# Side-chain swaps in a minibinder against RsfS

The target was the ribosomal silencing factor RsfS from a Nitrospinota bacterium.

Target sequence: MKKDFTPDQKKQIYACYHALMDKKAEEVLVLDLRGISSVADFFVICHGGSQRQVQAISDNVEQAFRSGGVKDYRVEGRETGTWVLMDFHDIVVHVFYHTARAFYALENLWSDARTLEGREIQAWG

Starting minibinder sequence: MTEKEKRKLRLKDLIGMLAKIVKILDNKEQNAKRNGEPPETVEMFADAKKAFADAKDRRLEEYLAL

Co-folded model of the target and the binder:
Amino acid sequence: MKKDFTPDQKKQIYACYHALMDKKAEEVLVLDLRGISSVADFFVICHGGSQRQVQAISDNVEQAFRSGGVKDYRVEGRETGTWVLMDFHDIVVHVFYHTARAFYALENLWSDARTLEGREIQAWG
Amino acid sequence: MTEKEKRKLRLKDLIGMLAKIVKILDNKEQNAKRNGEPPETVEMFADAKKAFADAKDRRLEEYLAL
Repeated sequence: MKKDFTPDQKKQIYACYHALMDKKAEEVLVLDLRGISSVADFFVICHGGSQRQVQAISDNVEQAFRSGGVKDYRVEGRETGTWVLMDFHDIVVHVFYHTARAFYALENLWSDARTLEGREIQAWG
Repeated sequence: MTEKEKRKLRLKDLIGMLAKIVKILDNKEQNAKRNGEPPETVEMFADAKKAFADAKDRRLEEYLAL
């Protein structure tokens, strides 16, 4: 069953996606977890080609959510740049250094989740 | 639900996700050891495992303080 997106969801997802693309994040996946998991409404998973790029991607994403008014979020793993988890409440973002993308199994945990297409997200902007 | 109840439920679910991540990384670390993979590959999984285990512990402390 296809689920509608609220205007606020579209804005948040678009801003997140744009921040990822701006820093050239690779293999971006946006998973719709609504009705599947209570962890978040959406998972965003991507990687960078270096630990420095992972940190830059993560910083840009964080700035995008802060600019969107998100408060009291959590960031884990930023100092290592191996795997950064950012919990923005409704959206959880995972940024991997590509050699540490041990998490090919992560998206398989939610294999029933719809994947949003980049074209669809870009159309919301 | 109240805002406090929403935060507690969300935090509980986040702790569960972090526990799954730690378990996945532990399994990958053990498999890498068993398969004789390079020490740096084993260490990569172990380091990530520690980071998320620490994150889980911090979230658990928050949960218990609510």

All structures and outcomes described here were predicted by computation, and none was measured in an experiment.

## 1. Tyrosine in place of Asp13

With tyrosine in place of the binder's Asp13, predicted affinity for the target decreased. The aspartate, in the first helix, had rested against and hydrogen-bonded to Ser38 in a target loop. The variant could not be placed reliably, perhaps because a bulky ring could not reproduce that close polar contact. The starting design remained the baseline.

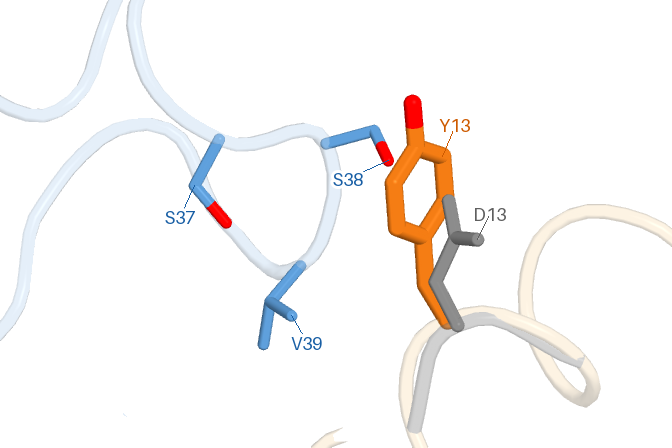
Tyrosine in place of Asp13, laid onto the earlier design's pose near target Ser37, Ser38 and Val39, with the old side chain gray, the new one orange and target residues blue. The close-ups each come from a single predicted structure, whose polar contacts are dashed; the description keeps to bonds found in a majority of the models.

## 2. Leucine in place of Phe52

The modelled interaction suffered with leucine in place of the binder's Phe52. From the second helix, the phenyl ring had lain against Trp83 and Leu85 on a target strand. No dependable binding arrangement emerged for the variant, suggesting that this patch needed a broad, flat ring as well as hydrophobicity. The swap was dropped.

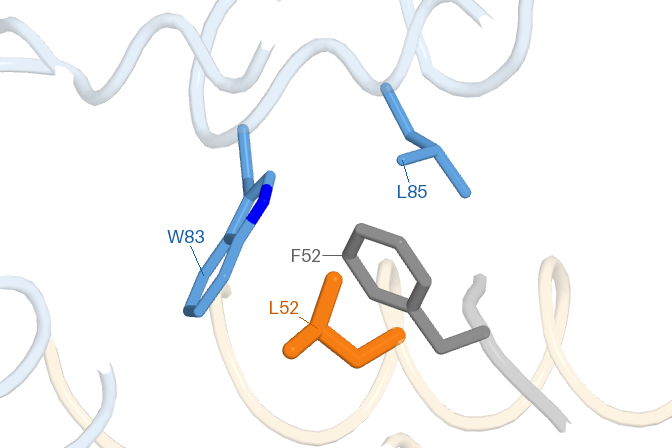
Leucine in place of Phe52, beside target Trp83 and Leu85.

## 3. Leucine in place of Arg59

Following the introduction of leucine in place of the binder's Arg59, the complex was predicted to be less stable. This second-helix arginine had formed a salt bridge with target Glu76 and lain against target Arg74 despite their like charges. The variant's position was uncertain, but losing the positive charge plausibly outweighed any relief from repulsion. Arginine stayed.

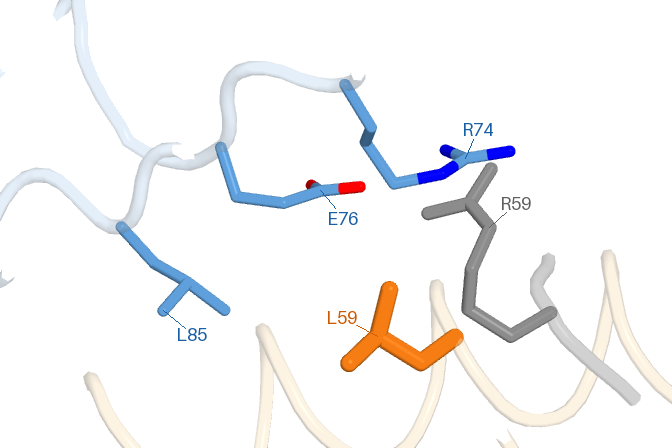
Leucine in place of Arg59, with target Arg74, Glu76 and Leu85.

## 4. Glutamate in place of Leu18

Computed affinity fell with glutamate in place of the binder's Leu18. The leucine, in the first helix, had only grazed target Leu85, and the variant had no well-defined pose. So slight a contact hardly explained the loss, although a charge beside a hydrophobic surface may have been costly. The baseline was unchanged.

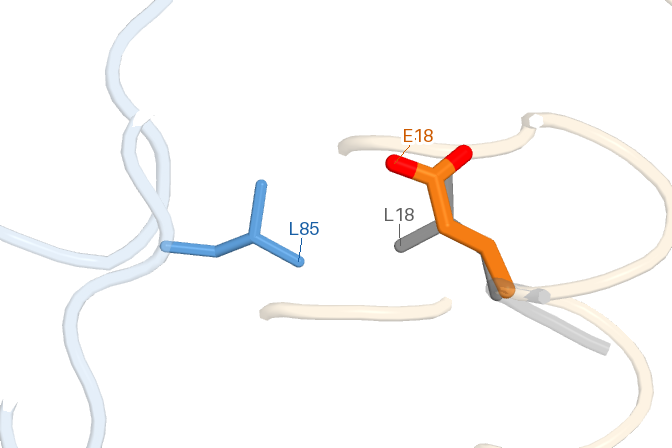
Glutamate in place of Leu18, near target Leu85.

## 5. Histidine in place of Arg10 and leucine in place of Asp13

With histidine in place of the binder's Arg10 and leucine in place of its Asp13, the predicted interaction suffered. Arg10, in the first helix, had hydrogen-bonded to the backbone of target Val39 and His89, leaned on His89 and paired with target Asp87. Histidine is shorter and mostly neutral, while leucine cannot supply the side-chain hydrogen bond to target Ser38. The variant could not be positioned with confidence and neither swap could be blamed alone; both were dropped.

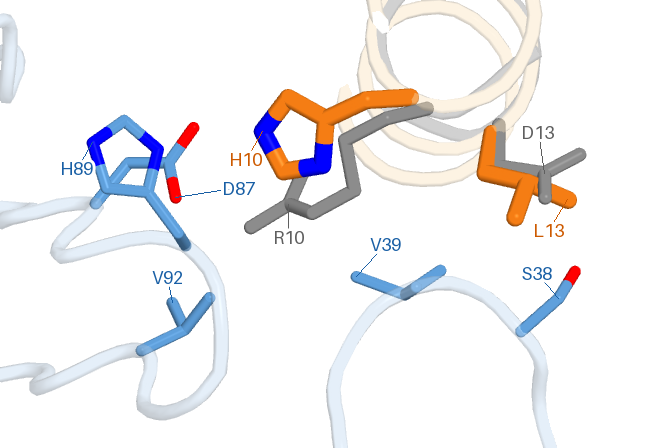
Histidine in place of Arg10 and leucine in place of Asp13, laid onto the earlier pose near target Ser38, Val39, Asp87 and His89.

## 6. Serine in place of Arg58

With serine in place of the binder's Arg58, the modelled complex was about equally stable. The arginine's salt bridge from the second helix to target Glu76 disappeared, and serine merely brushed target Arg74. That bridge appeared dispensable, possibly because neighbouring binder Arg59 also reached Glu76 in the baseline. The swap was not adopted.

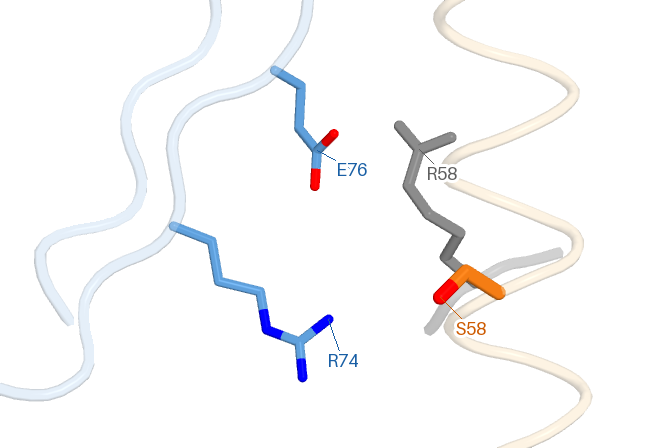
Serine in place of Arg58, with target Arg74 and Glu76.

## 7. Glutamine in place of Asp13

The variant with glutamine in place of the binder's Asp13 had lower predicted affinity. Glutamine can form hydrogen bonds, but it is longer than aspartate and uncharged, and no trustworthy pose was obtained. Polarity alone seemed insufficient opposite target Ser38, and aspartate was retained.

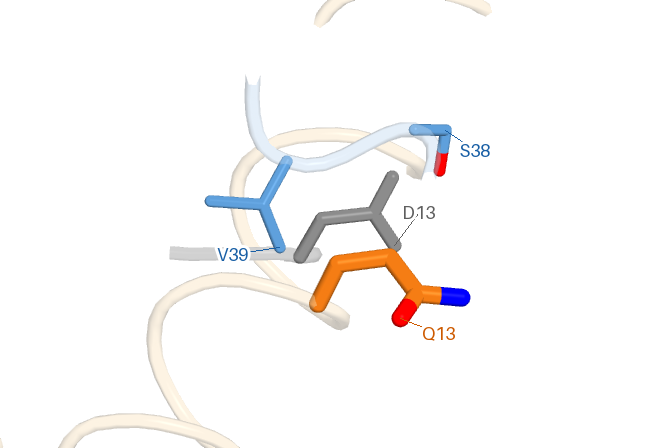
Glutamine in place of Asp13, beside target Ser38 and Val39.

## 8. Lysine in place of Arg10 and arginine in place of Leu14

The computed interaction suffered with lysine in place of the binder's Arg10 and arginine in place of its Leu14. Lysine kept the charge but lacked the branched guanidinium group that lets arginine engage several partners at once. Leu14, a helical turn away, had made only glancing contact with target Asp87, so arginine might have offered a salt bridge there. The variant's placement was unreliable, however, and the two effects could not be separated. Neither swap was kept.

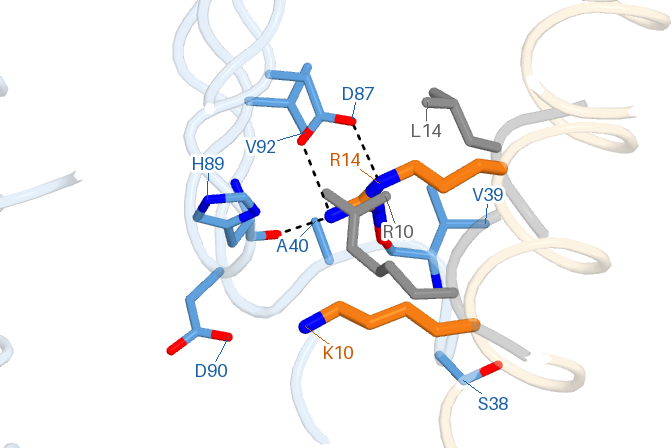
Lysine in place of Arg10 and arginine in place of Leu14, with target Val39, Asp87 and His89 among the surrounding residues.

## 9. Lysine in place of Leu9

Following the introduction of lysine in place of the binder's Leu9, the complex was predicted to be more stable. The leucine, in the first helix, had made no consistent target contact; lysine lightly touched target Ser38, and binder Lys20 came to rest against target Leu109. These small changes explained the gain only partly, though a polar side chain may have suited the edge of the interface better. This variant became the baseline.

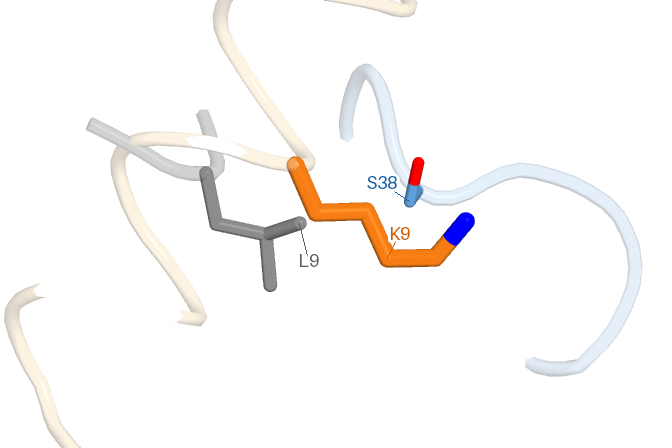
Lysine in place of Leu9, near target Ser38.

## 10. Phenylalanine in place of Leu14

Predicted affinity increased greatly with phenylalanine in place of the binder's Leu14. Where leucine had only skimmed target Val39 and Asp87, the ring settled against both and also reached target Leu85. The larger hydrophobic side chain probably filled a poorly occupied space between the target's loop and strand. Binder Arg59 also moved its salt bridge from target Glu76 to Asp87. The swap was carried into the baseline.

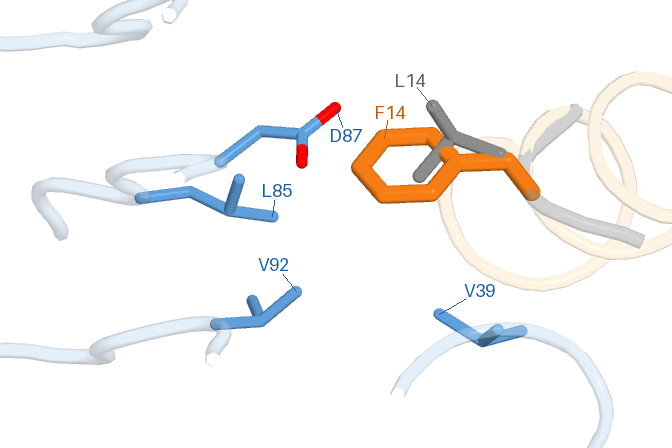
Phenylalanine in place of Leu14, among target Val39, Leu85, Asp87 and Val92.

## 11. Aspartate in place of Pro38

The modelled interaction was essentially unaffected by aspartate in place of the binder's Pro38. Neither side chain engaged the target consistently from this loop between the helices. Elsewhere, binder Met17 took over from Lys20 in contacting target Leu109, with no evident net effect. The baseline stood.

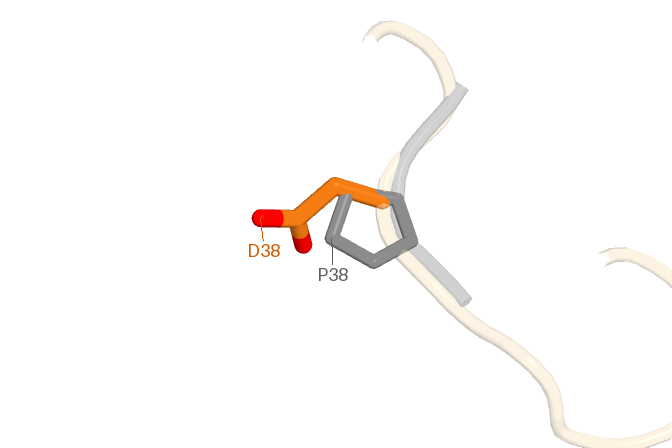
Aspartate in place of Pro38, with no target residue close enough to be drawn.

## 12. Tyrosine in place of Arg10

With tyrosine in place of the binder's Arg10, the computed complex was far less stable. Tyrosine hydrogen-bonded to target Asp87 but reproduced neither the salt bridge nor arginine's backbone hydrogen bonds and packing at target Val39 and His89. Binder Lys28 also left target Ala100, and a renewed bridge from binder Arg59 to target Glu76 did not compensate. This single swap pointed to Arg10 as an anchor, and it was discarded.

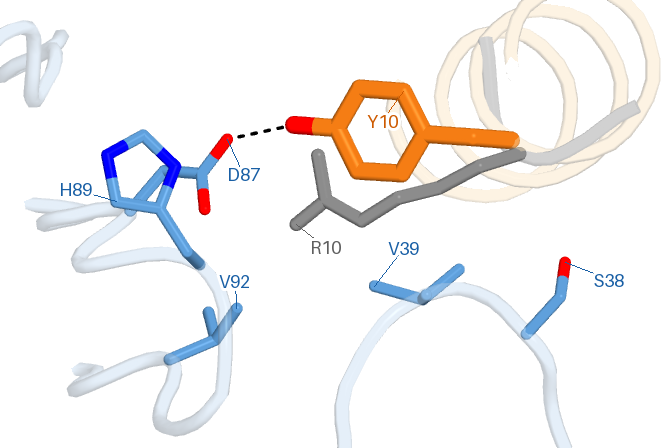
Tyrosine in place of Arg10, with target Ser38, Val39, Asp87 and His89.

## 13. Asparagine in place of Asp13

Predicted affinity decreased sharply with asparagine in place of the binder's Asp13. Although nearly the same size, asparagine lost the hydrogen bond to target Ser38. Binder Arg10 also lost its hold on the target's Val39 backbone and Asp87, and binder Ile24 parted from target Trp83, while binder Arg59 regained target Glu76. Together with the earlier swaps here, this suggested that a short, negatively charged side chain helped seat the first helix. Aspartate stayed.

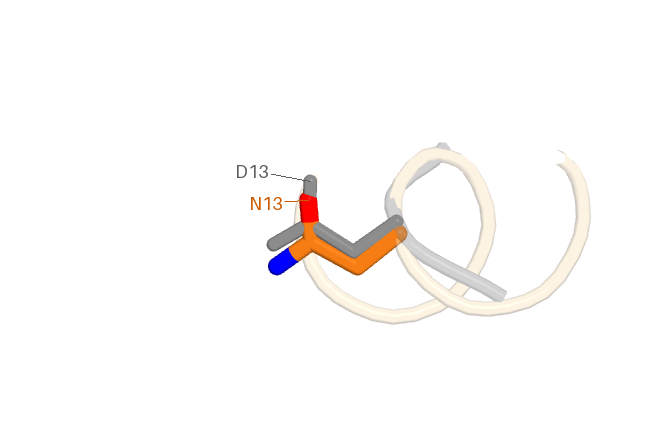
Asparagine in place of Asp13, with the old binder laid onto the new pose and no target residue near enough to be drawn.

## 14. Tyrosine in place of Phe52

The predicted interaction suffered severely with tyrosine in place of the binder's Phe52. Phenylalanine had contacted target Glu76, Trp83 and Leu85, whereas tyrosine kept only Trp83. Binder Lys20 and Lys28 lost target Leu109 and Ala100, respectively, although binder Arg59 again bridged to target Glu76. Since leucine had also fared poorly, the site seemed to need an aromatic ring while leaving no suitable space for a hydroxyl. Phenylalanine was retained.

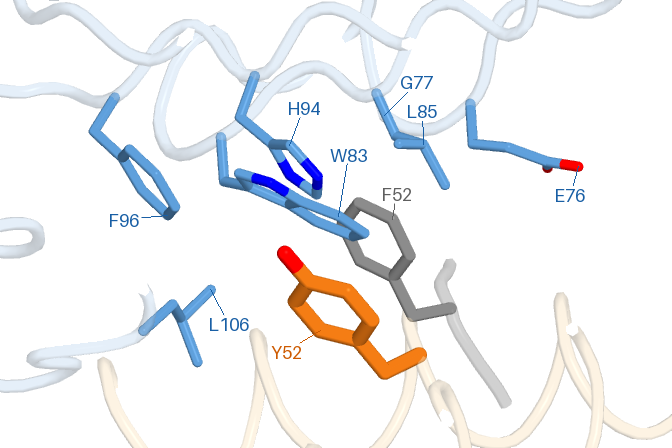
Tyrosine in place of Phe52, with target Glu76, Trp83, Leu85 and His94 among its neighbours.

## 15. Valine in place of Ile21

Following the introduction of valine in place of the binder's Ile21, the modelled complex was less stable. Both side chains reached target Trp83 from the first helix, but with valine, binder Lys28 and Phe45 lost contact with target Ala100. Removing a single carbon may have loosened the fit enough to shift the neighbouring surface. The swap was dropped.

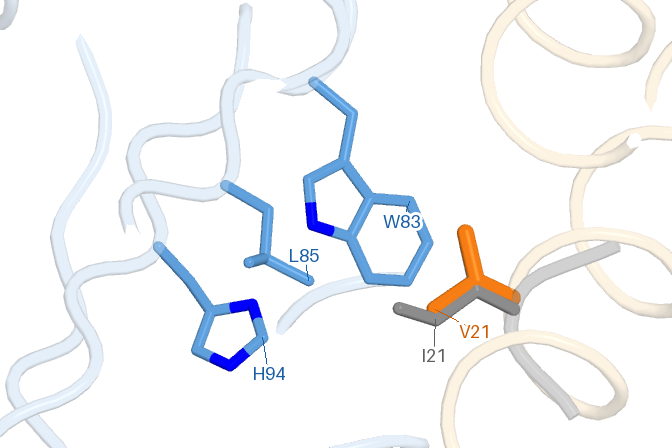
Valine in place of Ile21, with target Trp83, Leu85 and His94.

## 16. Glutamate in place of Arg59

Computed affinity fell steeply with glutamate in place of the binder's Arg59. Glutamate stayed against target Arg74 and turned the repulsion into a salt bridge, but it gave up the bridge to target Asp87 and sat close to the negative charge of target Glu76. Binder Arg10 and Phe14 also lost their packing against target Val39. As with leucine, the result implied that the target's acidic residues mattered more here than its arginine. The baseline kept Arg59.

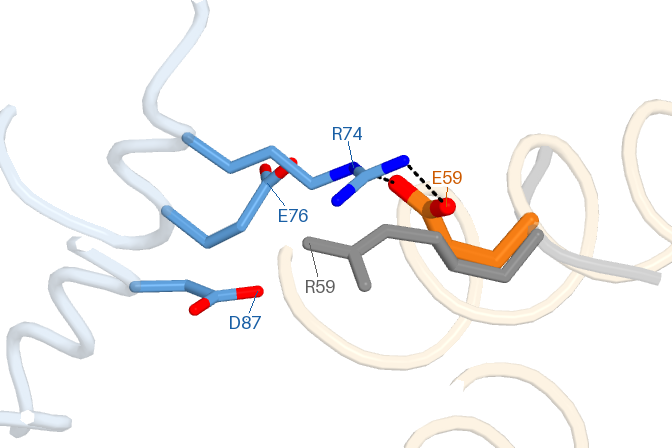
Glutamate in place of Arg59, with target Arg74, Glu76 and Asp87.

## 17. Aspartate in place of Glu62

The predicted interaction was largely unaffected by aspartate in place of the binder's Glu62. Near the end of the second helix, the shorter acid preserved the salt bridge to target Arg74, whose flexible side chain could presumably accommodate either length. Binder Arg59 gained a bridge to target Glu76 without evident benefit. The swap was not carried forward.

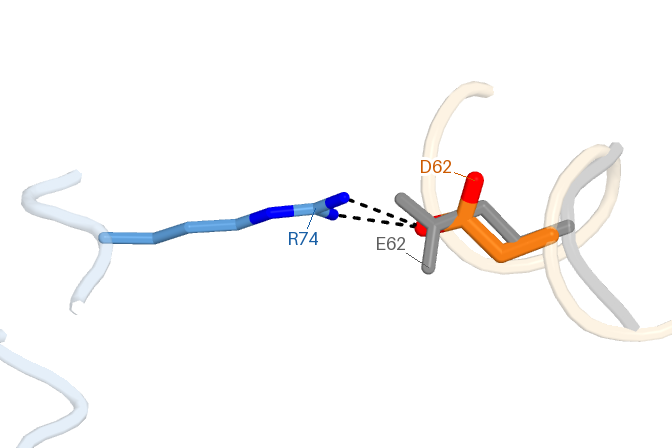
Aspartate in place of Glu62, beside target Arg74.

## 18. Glutamate in place of Lys20 and methionine in place of Lys28

With glutamate in place of the binder's Lys20 and methionine in place of its Lys28, the complex was predicted to be more stable. Both positions lay in the first helix. Glu20 made no lasting target contact, giving up the lysine's contact with target Leu109, while Met28 rested on target Ala102 where lysine had rested on Ala100. Methionine may have suited this alanine-bearing surface, or the binder's reduced positive charge may have helped, but neither swap was tested alone. Both entered the baseline.

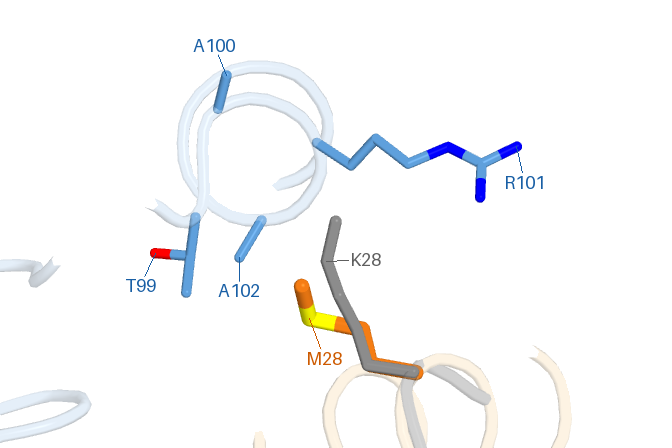
Methionine in place of Lys28, with target Thr99, Ala100, Arg101 and Ala102.

## 19. Methionine in place of Glu62

Predicted affinity was roughly maintained with methionine in place of the binder's Glu62. The salt bridge to target Arg74 gave way to packing against that residue, while binder Arg59 stopped leaning on it. Since both aspartate and methionine were tolerated, this position appeared to require no particular charge. The baseline kept glutamate.

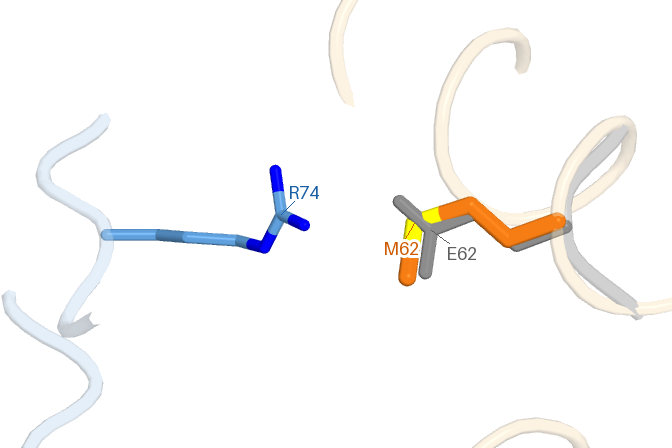
Methionine in place of Glu62, beside target Arg74.

## The best design and what the predictions favor

The best design emerged at step 18 and carried Lys9, Phe14, Glu20 and Met28. Its interface was modelled with confidence, and it was predicted to bind far better than the starting design.

Final minibinder sequence: MTEKEKRKKRLKDFIGMLAEIVKILDNMEQNAKRNGEPPETVEMFADAKKAFADAKDRRLEEYLAL

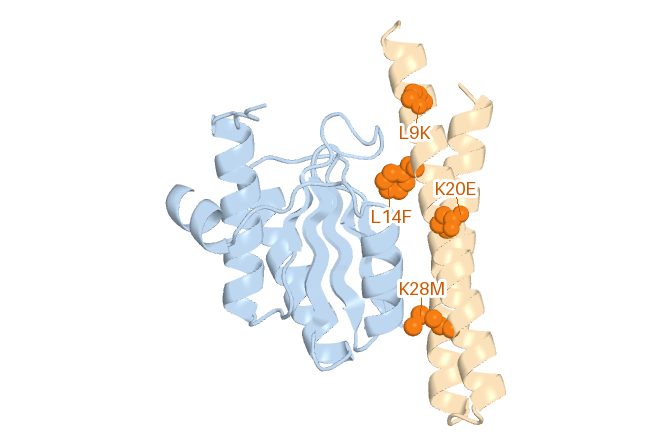
The whole final complex, with the target pale blue, the binder pale orange and side chains that differ from the start shown as orange spheres.

The predictions favored a closely fitted hydrophobic centre. Phenylalanine at binder position 14, against target Val39, Leu85 and Asp87, gave the largest improvement. Binder Phe52 and Ile21 covered the region around target Trp83, where smaller side chains, or an added hydroxyl at position 52, were best avoided, as was glutamate at nearby binder position 18. Binder Met17, Ile24, Leu25, Met44, Phe45 and Ala48 extended the packing but were never varied.

Around that centre, the predictions favored specific charged side chains: binder Arg10 for the target's Asp87 and loop backbone, Asp13 for target Ser38, and Arg59 for the acidic surface at target Glu76 and Asp87. Every variant that altered one of these fared worse, even with a replacement as similar as asparagine for aspartate. At the margins, lysine was preferred at binder position 9, and Glu20 and Met28 were favored as a pair, while binder positions 38, 58 and 62 tolerated the swaps tried. The modelled target thus rewarded snug nonpolar packing and preserved charged anchors over the peripheral salt bridges to its Arg74 and Glu76.